The target is ribosome-binding factor A, a bacterial protein that assists maturation of the small ribosomal subunit.

Target sequence: MMQYRADRLAHELRNEISYIIARELKDPRVGFATITTARVSPDLRHARVFVSVFGPSEQQKETLAALNRAVGFIRRQLSGRLKLRHCPELQFAFDDSIERGAKMDELLAEVNQEQKAADSAATESDSES

The site spans a β-sheet, an adjoining loop and helices on either side. The binder is an antibody Fv with a heavy chain (HC) and a light chain (LC).

Starting sequence: VH: QVQLVQSGAEVKKPGASVKVSCKASGYTFTNYYIHWVRQAPGQGLEWMGRIFPKIGNIKYAPRLQDRVTMTRDTSTSTVYMELSSLRSEDTAVYYCARLDDDGAGGFAYWGQGTTVTVSS VL: DVVMTQSPLSLPVTLGQPASISCKSSQSLDDGPFDAELNWFQQRPGQSPRRLIYEVSNRASGVPDRFSGSGSGTDFTLKISRVEAEDVGVYYCMQSEKGPHTFGQGTRLEIK

The predicted pose of the binder on its target:
């Protein structure tokens, strides 16, 4: 029962987050991100969402940081779209290496505390510049 | 029904190259990684790398990165693995594989395998 | 690279009896709130590998409930509660938690 729900939710999260990134999140830094897969913890409280990002390594890091800063907005959209009572905590990571993804998560936490740009808001331009 | 159908067996001499194909069907080809795994005779499995067909992103196993090339053709839903500068230790069965839809890990779907024999 | 070590490498079993296969990793595969990316495959003679267990303990679709997986950290186990003739083959663990995916060397299960 619990296992079945986690696997089903992971599939739905992948599809819905792909839609939200493409249609609702107007941050140009996320333009070349593709959601490849998602994992949901057994208790349904955590989701790790893997992305593949086109572009140079530095821009890939910026794209991942932008996605992780947008978690609150994305979770709000997901709750409405999937009728979730409790939306899992989301974390975006690179699909290339789990070990490197963990180190990137540490770097993104530091960057998010220090970054001043707030371009992850939903009302930004829909074109990449 | 997800299917991965590979090209036929190959016999090569040392120093040559081999290119193995894997044709996918039964799902949206561009939405899932295709991985390559090989198995030398009487030995275990070795992961070689993966490609994401939608945008062509690749990750190679470090041991093989200088000799392996992965490509795809989205019009035919086919991925290719080419191994160059072949050695006798490259004799193996080569498999393509895909993860499950839910991203749970592990290879849910496997090709039938392609035997590559490298002998002088 | 994470080294995966299986034991035993050869496992003769009497039909109907239980079997147990150990898989140990050179590094912890703990992943916080997530189950470790530790998977088990069966390869019957002349066939491609078949996924049995993913994320430590989840049976893949179509896998009989006599197969079960358990473990954490560096120590993982595949159990077959009652071995049947169709279970003959080689069993592999694989980790996809850290760096390149790596497999154990395999355990050959045979009916004695």
């Amino acid at each position: 029962m619990m296992q079945y729900r986690a696997d089903r939710l992971a599939h739905e999260l992948r599809n819905e987050i792909s839609y939200i990134i493409a249609r609702e999140l107007k941050d140009p830094r996320v333009g070349f991100a593709t959601i490849t897969t998602a994992r949901v913890s057994p208790d349904l409280r955590h989701a790790r969402v893997f992305v593949s990002v086109f572009g140079p390594s530095e821009q890939q890091k910026e794209t991942l940081a932008a996605l992780n800063r947008a978690v609150g907005f994305i979770r709000r959209q997901l709750s409405g779209r999937l009728k979730l009572r409790h939306c899992p905590e989301l974390q975006f990571a690179f699909d290339d290496s789990i070990e490197r993804g963990a180190k990137m998560d540490e770097l993104l936490a530091e960057v998010n505390q220090e970054q001043k740009a707030a371009d992850s808001a939903a009302t930004e331009s829909d074109s990449e510049s | 029904q997800v299917q991965l159908v590979q090209s036929g067996a190959e016999v090569k001499k040392p120093g040559a190259s081999v290119k193995v194909s894997c044709k996918a069907s039964g799902y949206t080809f561009t939405n899932y990684y295709i991985h390559w795994v090989r198995q030398a005779p009487g030995q275990g499995l070795e992961w070689m790398g993966r490609i994401f067909p939608k945008i062509g992103n690749i990750k190679y196993a470090p041991r093989l990165q200088d000799r392996v090339t992965m490509t795809r053709d989205t019009s035919t839903s086919t991925v290719y693995m080419e191994l160059s500068s072949l050695r006798s230790e490259d004799t193996a069965v080569y498999y393509c594989a895909r993860l499950d839809d839910d991203g749970a890990g592990g290879f849910a779907y496997w090709g039938q395998g392609t035997t590559v024999t490298v002998s002088s | 690279d994470v080294v995966m070590t299986q034991s035993p490498l050869s496992l003769p079993v009497t039909l109907g009896q239980p079997a147990s296969i150990s898989c140990k990793s050179s590094q912890s595969l703990d992943d916080g709130p997530f189950d470790a990316e530790l998977n088990w495959f069966q390869q019957r003679p002349g066939q491609s590998p078949r996924r049995l267990i993913y994320e430590v303990s989840n049976r893949a679709s179509g896998v009989p409930d006599r197969f079960s997986g358990s473990g954490s950290g560096t120590d993982f186990t595949l159990k077959i509660s009652r071995v049947e003739a169709e279970d003959v083959g080689v069993y592999y663990c694989m980790q996809s938690e850290k760096g390149p995916h790596t497999f154990g060397q395999g355990t050959r299960l045979e009916i004695k």

One target helix presents D7, H11 and R14, the sheet offers T34, T36, T37, R39 and R48, and D95 leads into a second helix bearing D96, S97 and I98. Binder residues are prefixed HC or LC and numbered sequentially along each chain; unprefixed residues are the target's. All structures and binding effects described here are predicted by computation, not measured at the bench.

## Step 1: LC G99

LC G99→N ranks about level with the starting design, which remains the baseline. In CDR-L3, glycine only grazes S97 and E99, whereas asparagine rests against D96 and hydrogen-bonds to it. The binder also shifts, and the added bond brings no net benefit.

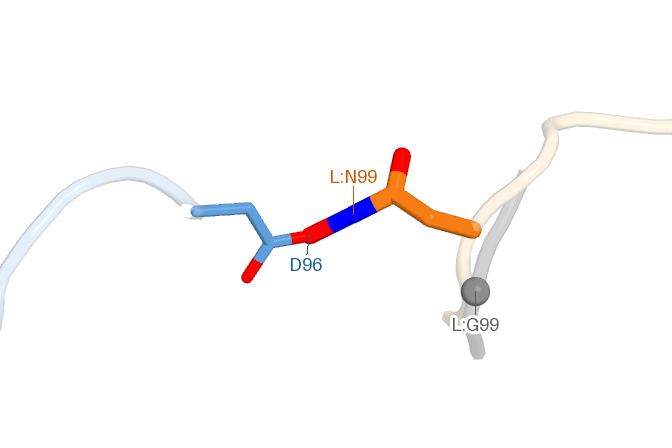
LC G99→N near D96, with the old binder overlaid on the new pose (old side chain gray, new orange, target residues blue). The close-ups each come from a single predicted structure, whose polar contacts are dashed; the text goes by what most predictions agree on, which may be fewer bonds.

## Step 2: HC K54

HC K54→D is a poorer predicted binder. The CDR-H2 lysine hardly reaches T34, and the variant cannot be placed reliably, so the contacts leave the cost of this charge reversal unexplained.

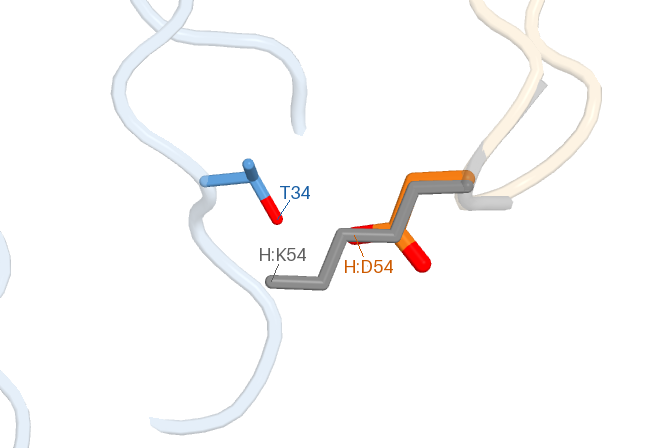
HC K54→D near T34, with the variant overlaid on the earlier pose.

## Step 3: LC D31 and LC S96

LC D31→K/LC S96→R is predicted to bind far more weakly. The CDR-L1 aspartate forms salt bridges with R39 and R48, while the CDR-L3 serine skims I98. The variant has no dependable pose. Lysine facing these arginines is probably repelled, though neither swap is tested alone.

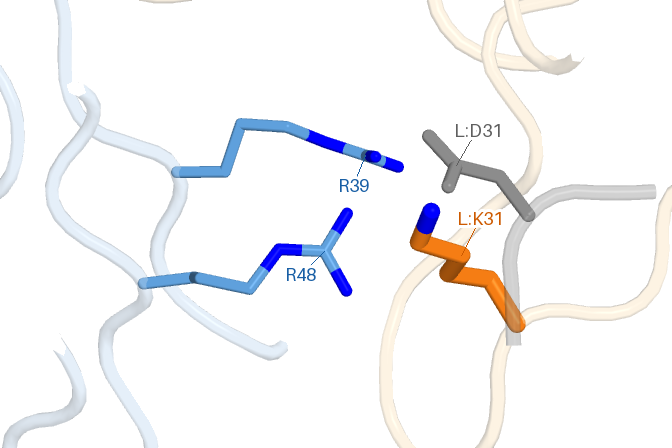
LC D31→K beside R39 and R48.

## Step 4: LC D35 and LC S96

With LC D35→W/LC S96→E, the design ranks far lower. The CDR-L1 aspartate hydrogen-bonds to R39 through its backbone, but no clear binding geometry emerges for the variant. Tryptophan may crowd the loop, or LC S96 may tolerate long, charged replacements poorly, which would also fit step 3.

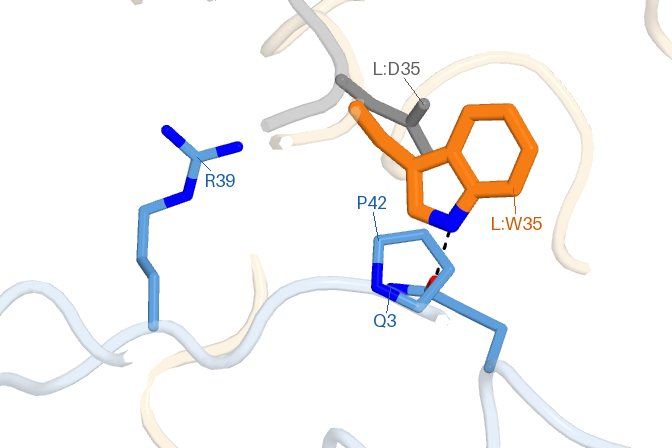
LC D35→W with Q3, R39 and P42.

## Step 5: HC Y32

HC Y32→V leaves predicted binding essentially unchanged. The CDR-H1 tyrosine lies against R14 and hydrogen-bonds to it; valine scarcely reaches it. As the pose adjusts, HC D102 meets H11 and HC R50 loses its bond to the D95 backbone. The tyrosine appears dispensable.

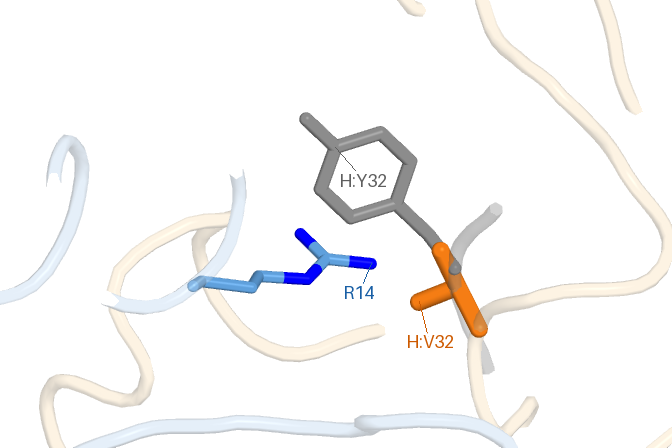
HC Y32→V next to R14.

## Step 6: HC Y32 and HC R50

HC Y32→P/HC R50→L performs much like the baseline in silico. Proline makes no lasting contact. In CDR-H2, leucine still touches D96 but lacks arginine's salt bridge to it and hydrogen bond to the D95 backbone. A backbone bond to R14 passes from HC N31 to HC D101. The contacts do not show why the losses cost so little.

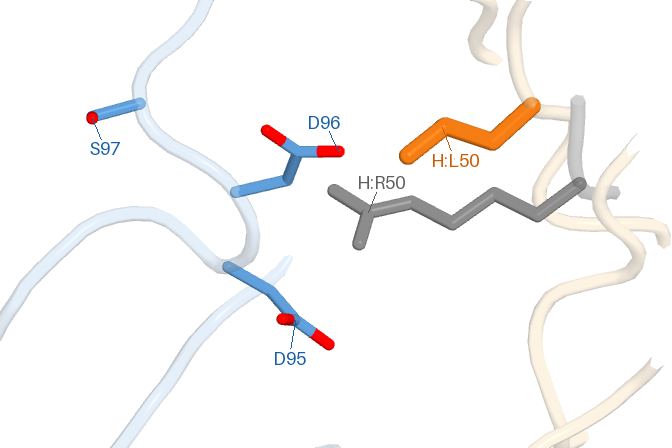
HC R50→L with D95, D96 and S97.

## Step 7: HC N57

HC N57→L is expected to be a stronger binder and becomes the baseline. This CDR-H2 position trades a hydrogen bond to S52 for packing against S97, and the binder resettles. HC Y33 moves from T36 to T37 and bonds to S97, HC R50 exchanges its bond to the D95 backbone for a salt bridge with that residue, and HC F52 leaves T34. The gain may owe as much to this rearrangement as to leucine's nonpolar surface.

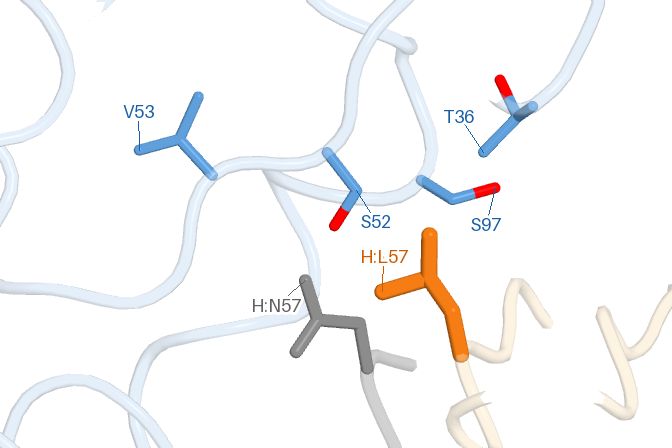
HC N57→L among T36, S52, V53 and S97.

## Step 8: HC Y32 and HC Y33

The ranking hardly moves with HC Y32→T/HC Y33→H. Threonine gives up the first tyrosine's contacts with H11 and R14. The second tyrosine sits on T37 and hydrogen-bonds to D95 and S97, whereas histidine only brushes T36 and D95. These CDR-H1 bonds seem less important than their appearance suggests.

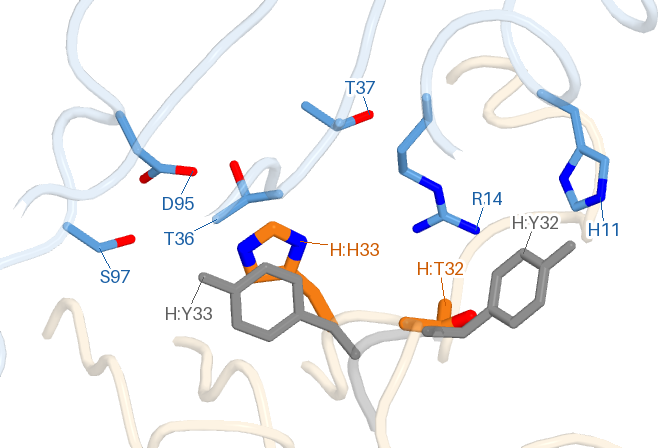
HC Y32→T/HC Y33→H with H11, R14, T36, T37, D95 and S97.

## Step 9: HC Y33

HC Y33→R underperforms heavily in silico. The ring that contacts T37, D95 and S97 is gone, and the variant's placement is uncertain. Because histidine is tolerated, arginine's length or charge is a likelier cause than the missing hydrogen bonds.

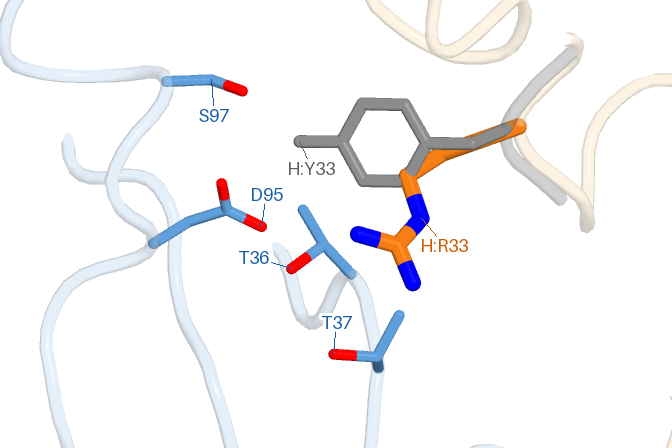
HC Y33→R overlaid on the earlier pose, with T36, T37, D95 and S97.

## Step 10: HC D101 and LC E55

HC D101→T/LC E55→W is a comparable predicted binder. In CDR-H3, faint contact with H11 and R14 becomes a hydrogen bond from threonine's backbone to H11. In CDR-L2, glutamate's salt bridge with R39 gives way to tryptophan lying against D7. Gains and losses may cancel.

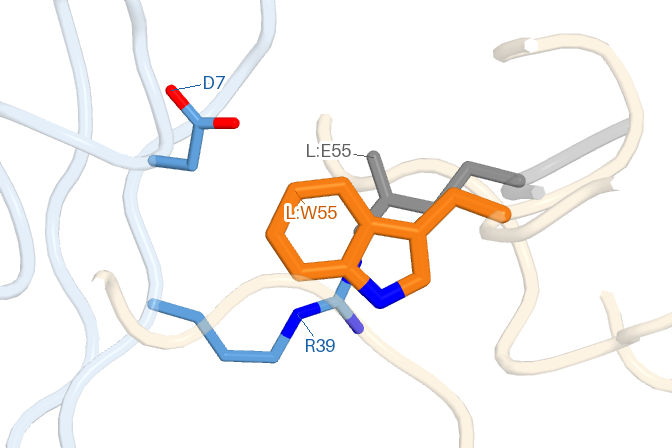
LC E55→W with D7 and R39.

## Step 11: HC D102

HC D102→G is predicted to bind more tightly and is carried forward. The CDR-H3 aspartate presses against D7, putting negative charges side by side. Glycine removes that side chain and forms a backbone-to-backbone hydrogen bond with A38. Relief of repulsion and a closer approach to the sheet plausibly both help.

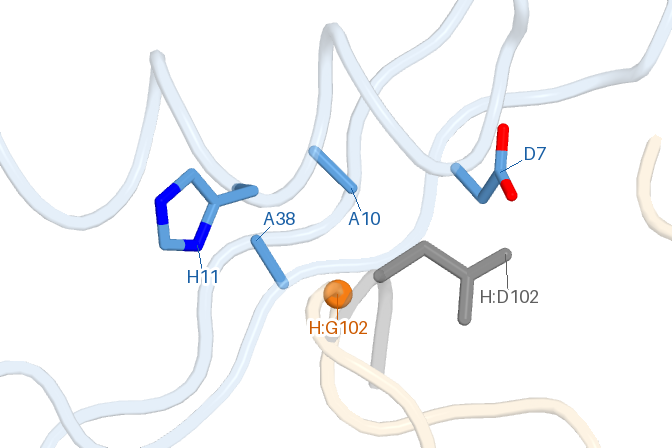
HC D102→G among D7, A10, H11 and A38.

## Step 12: HC Y32 and HC K59

HC Y32→K/HC K59→E ranks alongside the new baseline. The incoming lysine keeps a hydrogen bond to H11 but brings positive charge near R14. In CDR-H2, glutamate forfeits a salt bridge with D96 and lies against S97 and I98. Both changes look electrostatically unfavorable, so these positions appear forgiving.

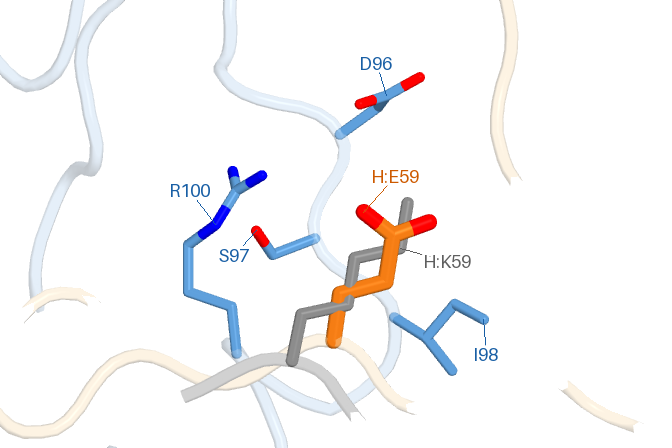
HC K59→E with D96, S97, I98 and R100.

## Step 13: HC D101

On its own, HC D101→T is expected to bind about as well as the baseline. Threonine retains aspartate's packing against H11, bonds to the D7 backbone, and uses its own backbone to bond to H11 and R14. The extra hydrogen bonds may merely repay the cost of displacing water.

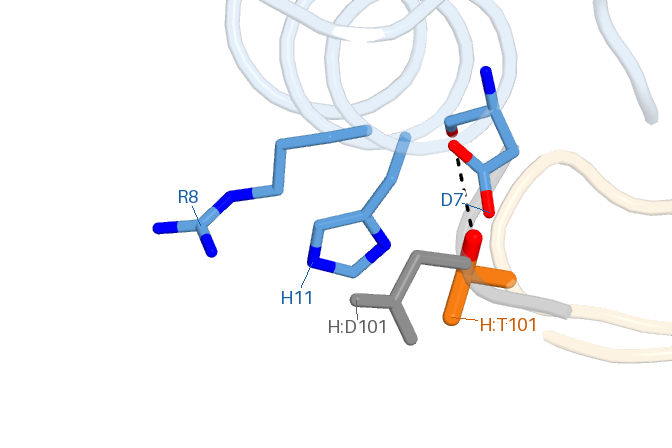
HC D101→T beside D7, R8 and H11.

## Step 14: HC R50 and HC L57

HC R50→N/HC L57→S is expected to be a weaker binder. Arginine's salt bridge with D95 and hydrogen bond to S97 disappear, as does leucine's packing, which in this baseline is against I98. In a shifted pose, asparagine and serine only graze S97 and S52, respectively. Steps 6 and 7 point toward the lost leucine, but the effects are not separated here.

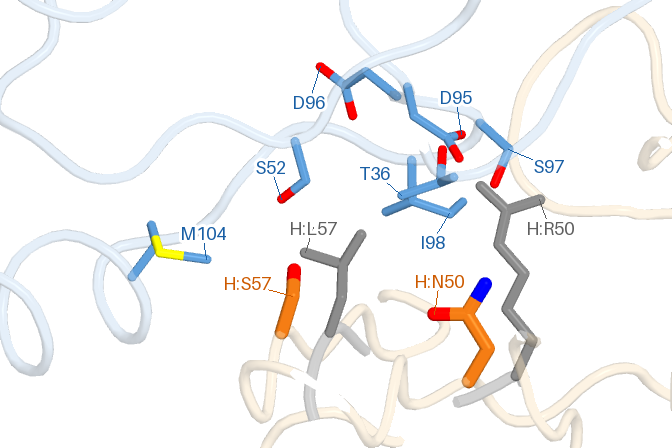
HC R50→N/HC L57→S with target residues including S52, D95, S97 and I98.

## Step 15: HC Y33

Applied to the current baseline, HC Y33→R is a far poorer predicted binder. Arginine forms a salt bridge with D95 but abandons tyrosine's contact with T37. The binder moves, breaking the bond from HC G102 to A38 and the salt bridge from LC E97 to R39, although HC D100 also escapes the like charge of D7. An attractive local pairing apparently comes at the expense of the wider fit.

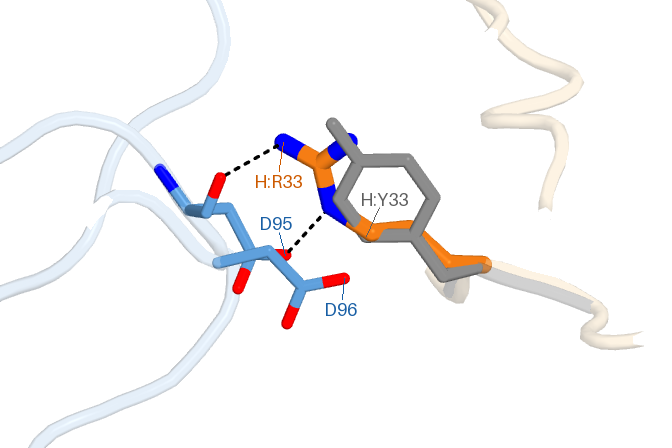
HC Y33→R near D95 and D96, with the old binder overlaid on the new pose.

## Step 16: HC D100 and LC D35

HC D100→S/LC D35→A outperforms the baseline in silico and replaces it. In CDR-H3, serine turns a like-charge encounter with D7 into a hydrogen bond. Alanine preserves the CDR-L1 backbone bond to R39, while HC G102 loses its bond to A38. Reduced repulsion at D7 is a plausible reason, echoing step 11, though neither swap can be credited alone.

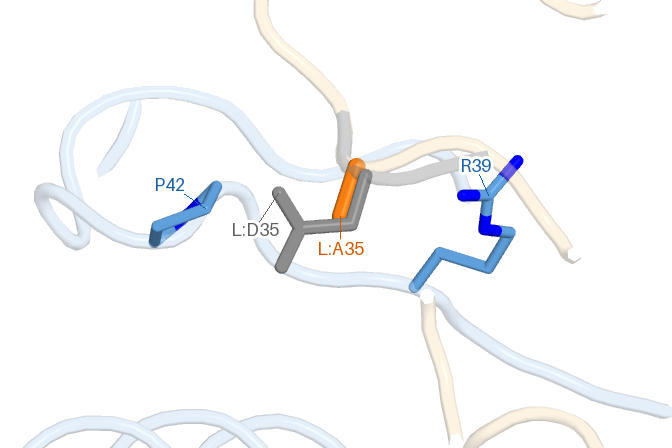
LC D35→A near R39 and P42.

## Step 17: HC I55 and LC E37

HC I55→S/LC E37→W ranks lower. The CDR-H2 isoleucine rests on T34, whereas serine just reaches S52. In CDR-L1, tryptophan covers R39 and F50 but cannot reproduce glutamate's salt bridge with R39. The pose changes: HC Y33 slides from T37 to T36, HC F52 regains T34, and HC K59 loses its salt bridge with D96. Either swap could be responsible.

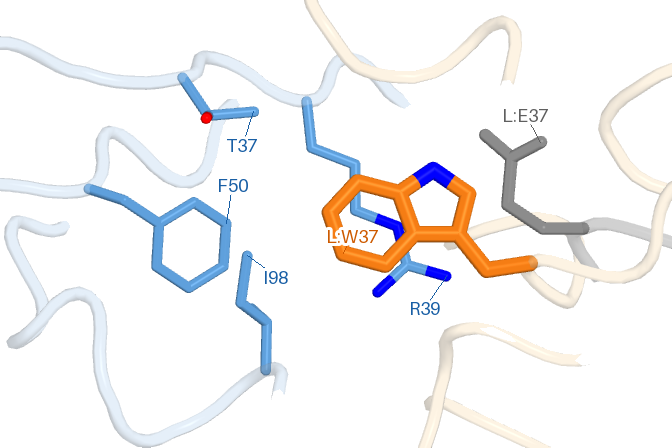
LC E37→W among T37, R39, F50 and I98.

## The resulting design

The best design is that of step 16, carrying HC N57→L/HC D100→S/HC D102→G/LC D35→A. It ranks far higher than the start, and its interface is predicted with confidence.

Final sequence: VH: QVQLVQSGAEVKKPGASVKVSCKASGYTFTNYYIHWVRQAPGQGLEWMGRIFPKIGLIKYAPRLQDRVTMTRDTSTSTVYMELSSLRSEDTAVYYCARLSDGGAGGFAYWGQGTTVTVSS VL: DVVMTQSPLSLPVTLGQPASISCKSSQSLDDGPFAAELNWFQQRPGQSPRRLIYEVSNRASGVPDRFSGSGSGTDFTLKISRVEAEDVGVYYCMQSEKGPHTFGQGTRLEIK

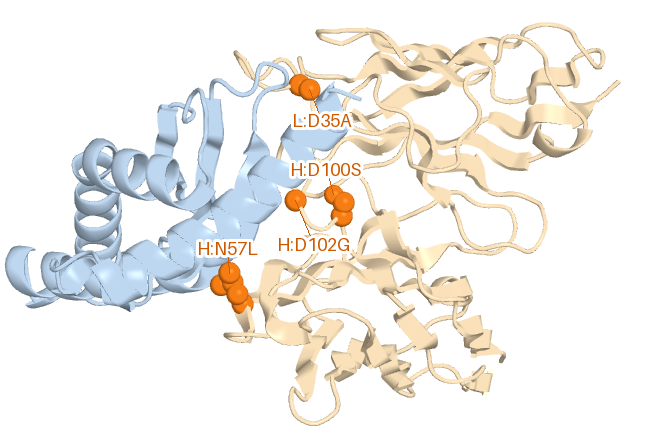
The final complex, with the target pale blue, the binder pale orange and side chains that differ from the start as orange spheres.

Near D7, the predictions favor small, uncharged residues, namely HC G102 and probably HC S100. Opposite R39 and R48 they favor acidic partners: LC D31 bridges both arginines, and LC E37 and LC E97 pair with R39. LC A35 bonds through its backbone and needs no charge, while LC F34, never varied, spreads an aromatic ring over R39 to S41 and H46 to R48.

Across the sheet's threonines and D95 to I98, the predictions favor a ring at HC Y33 and nonpolar side chains at HC L57 and possibly HC I55. HC R50 and HC K59 complement the acids there, although each is replaceable in at least one setting, as are HC Y32 and HC D101. The swaps to avoid are HC Y33→R and HC K54→D and, on the evidence of paired swaps only, positive charge at LC D31, tryptophan at LC A35 or LC E37, and long, charged residues at LC S96.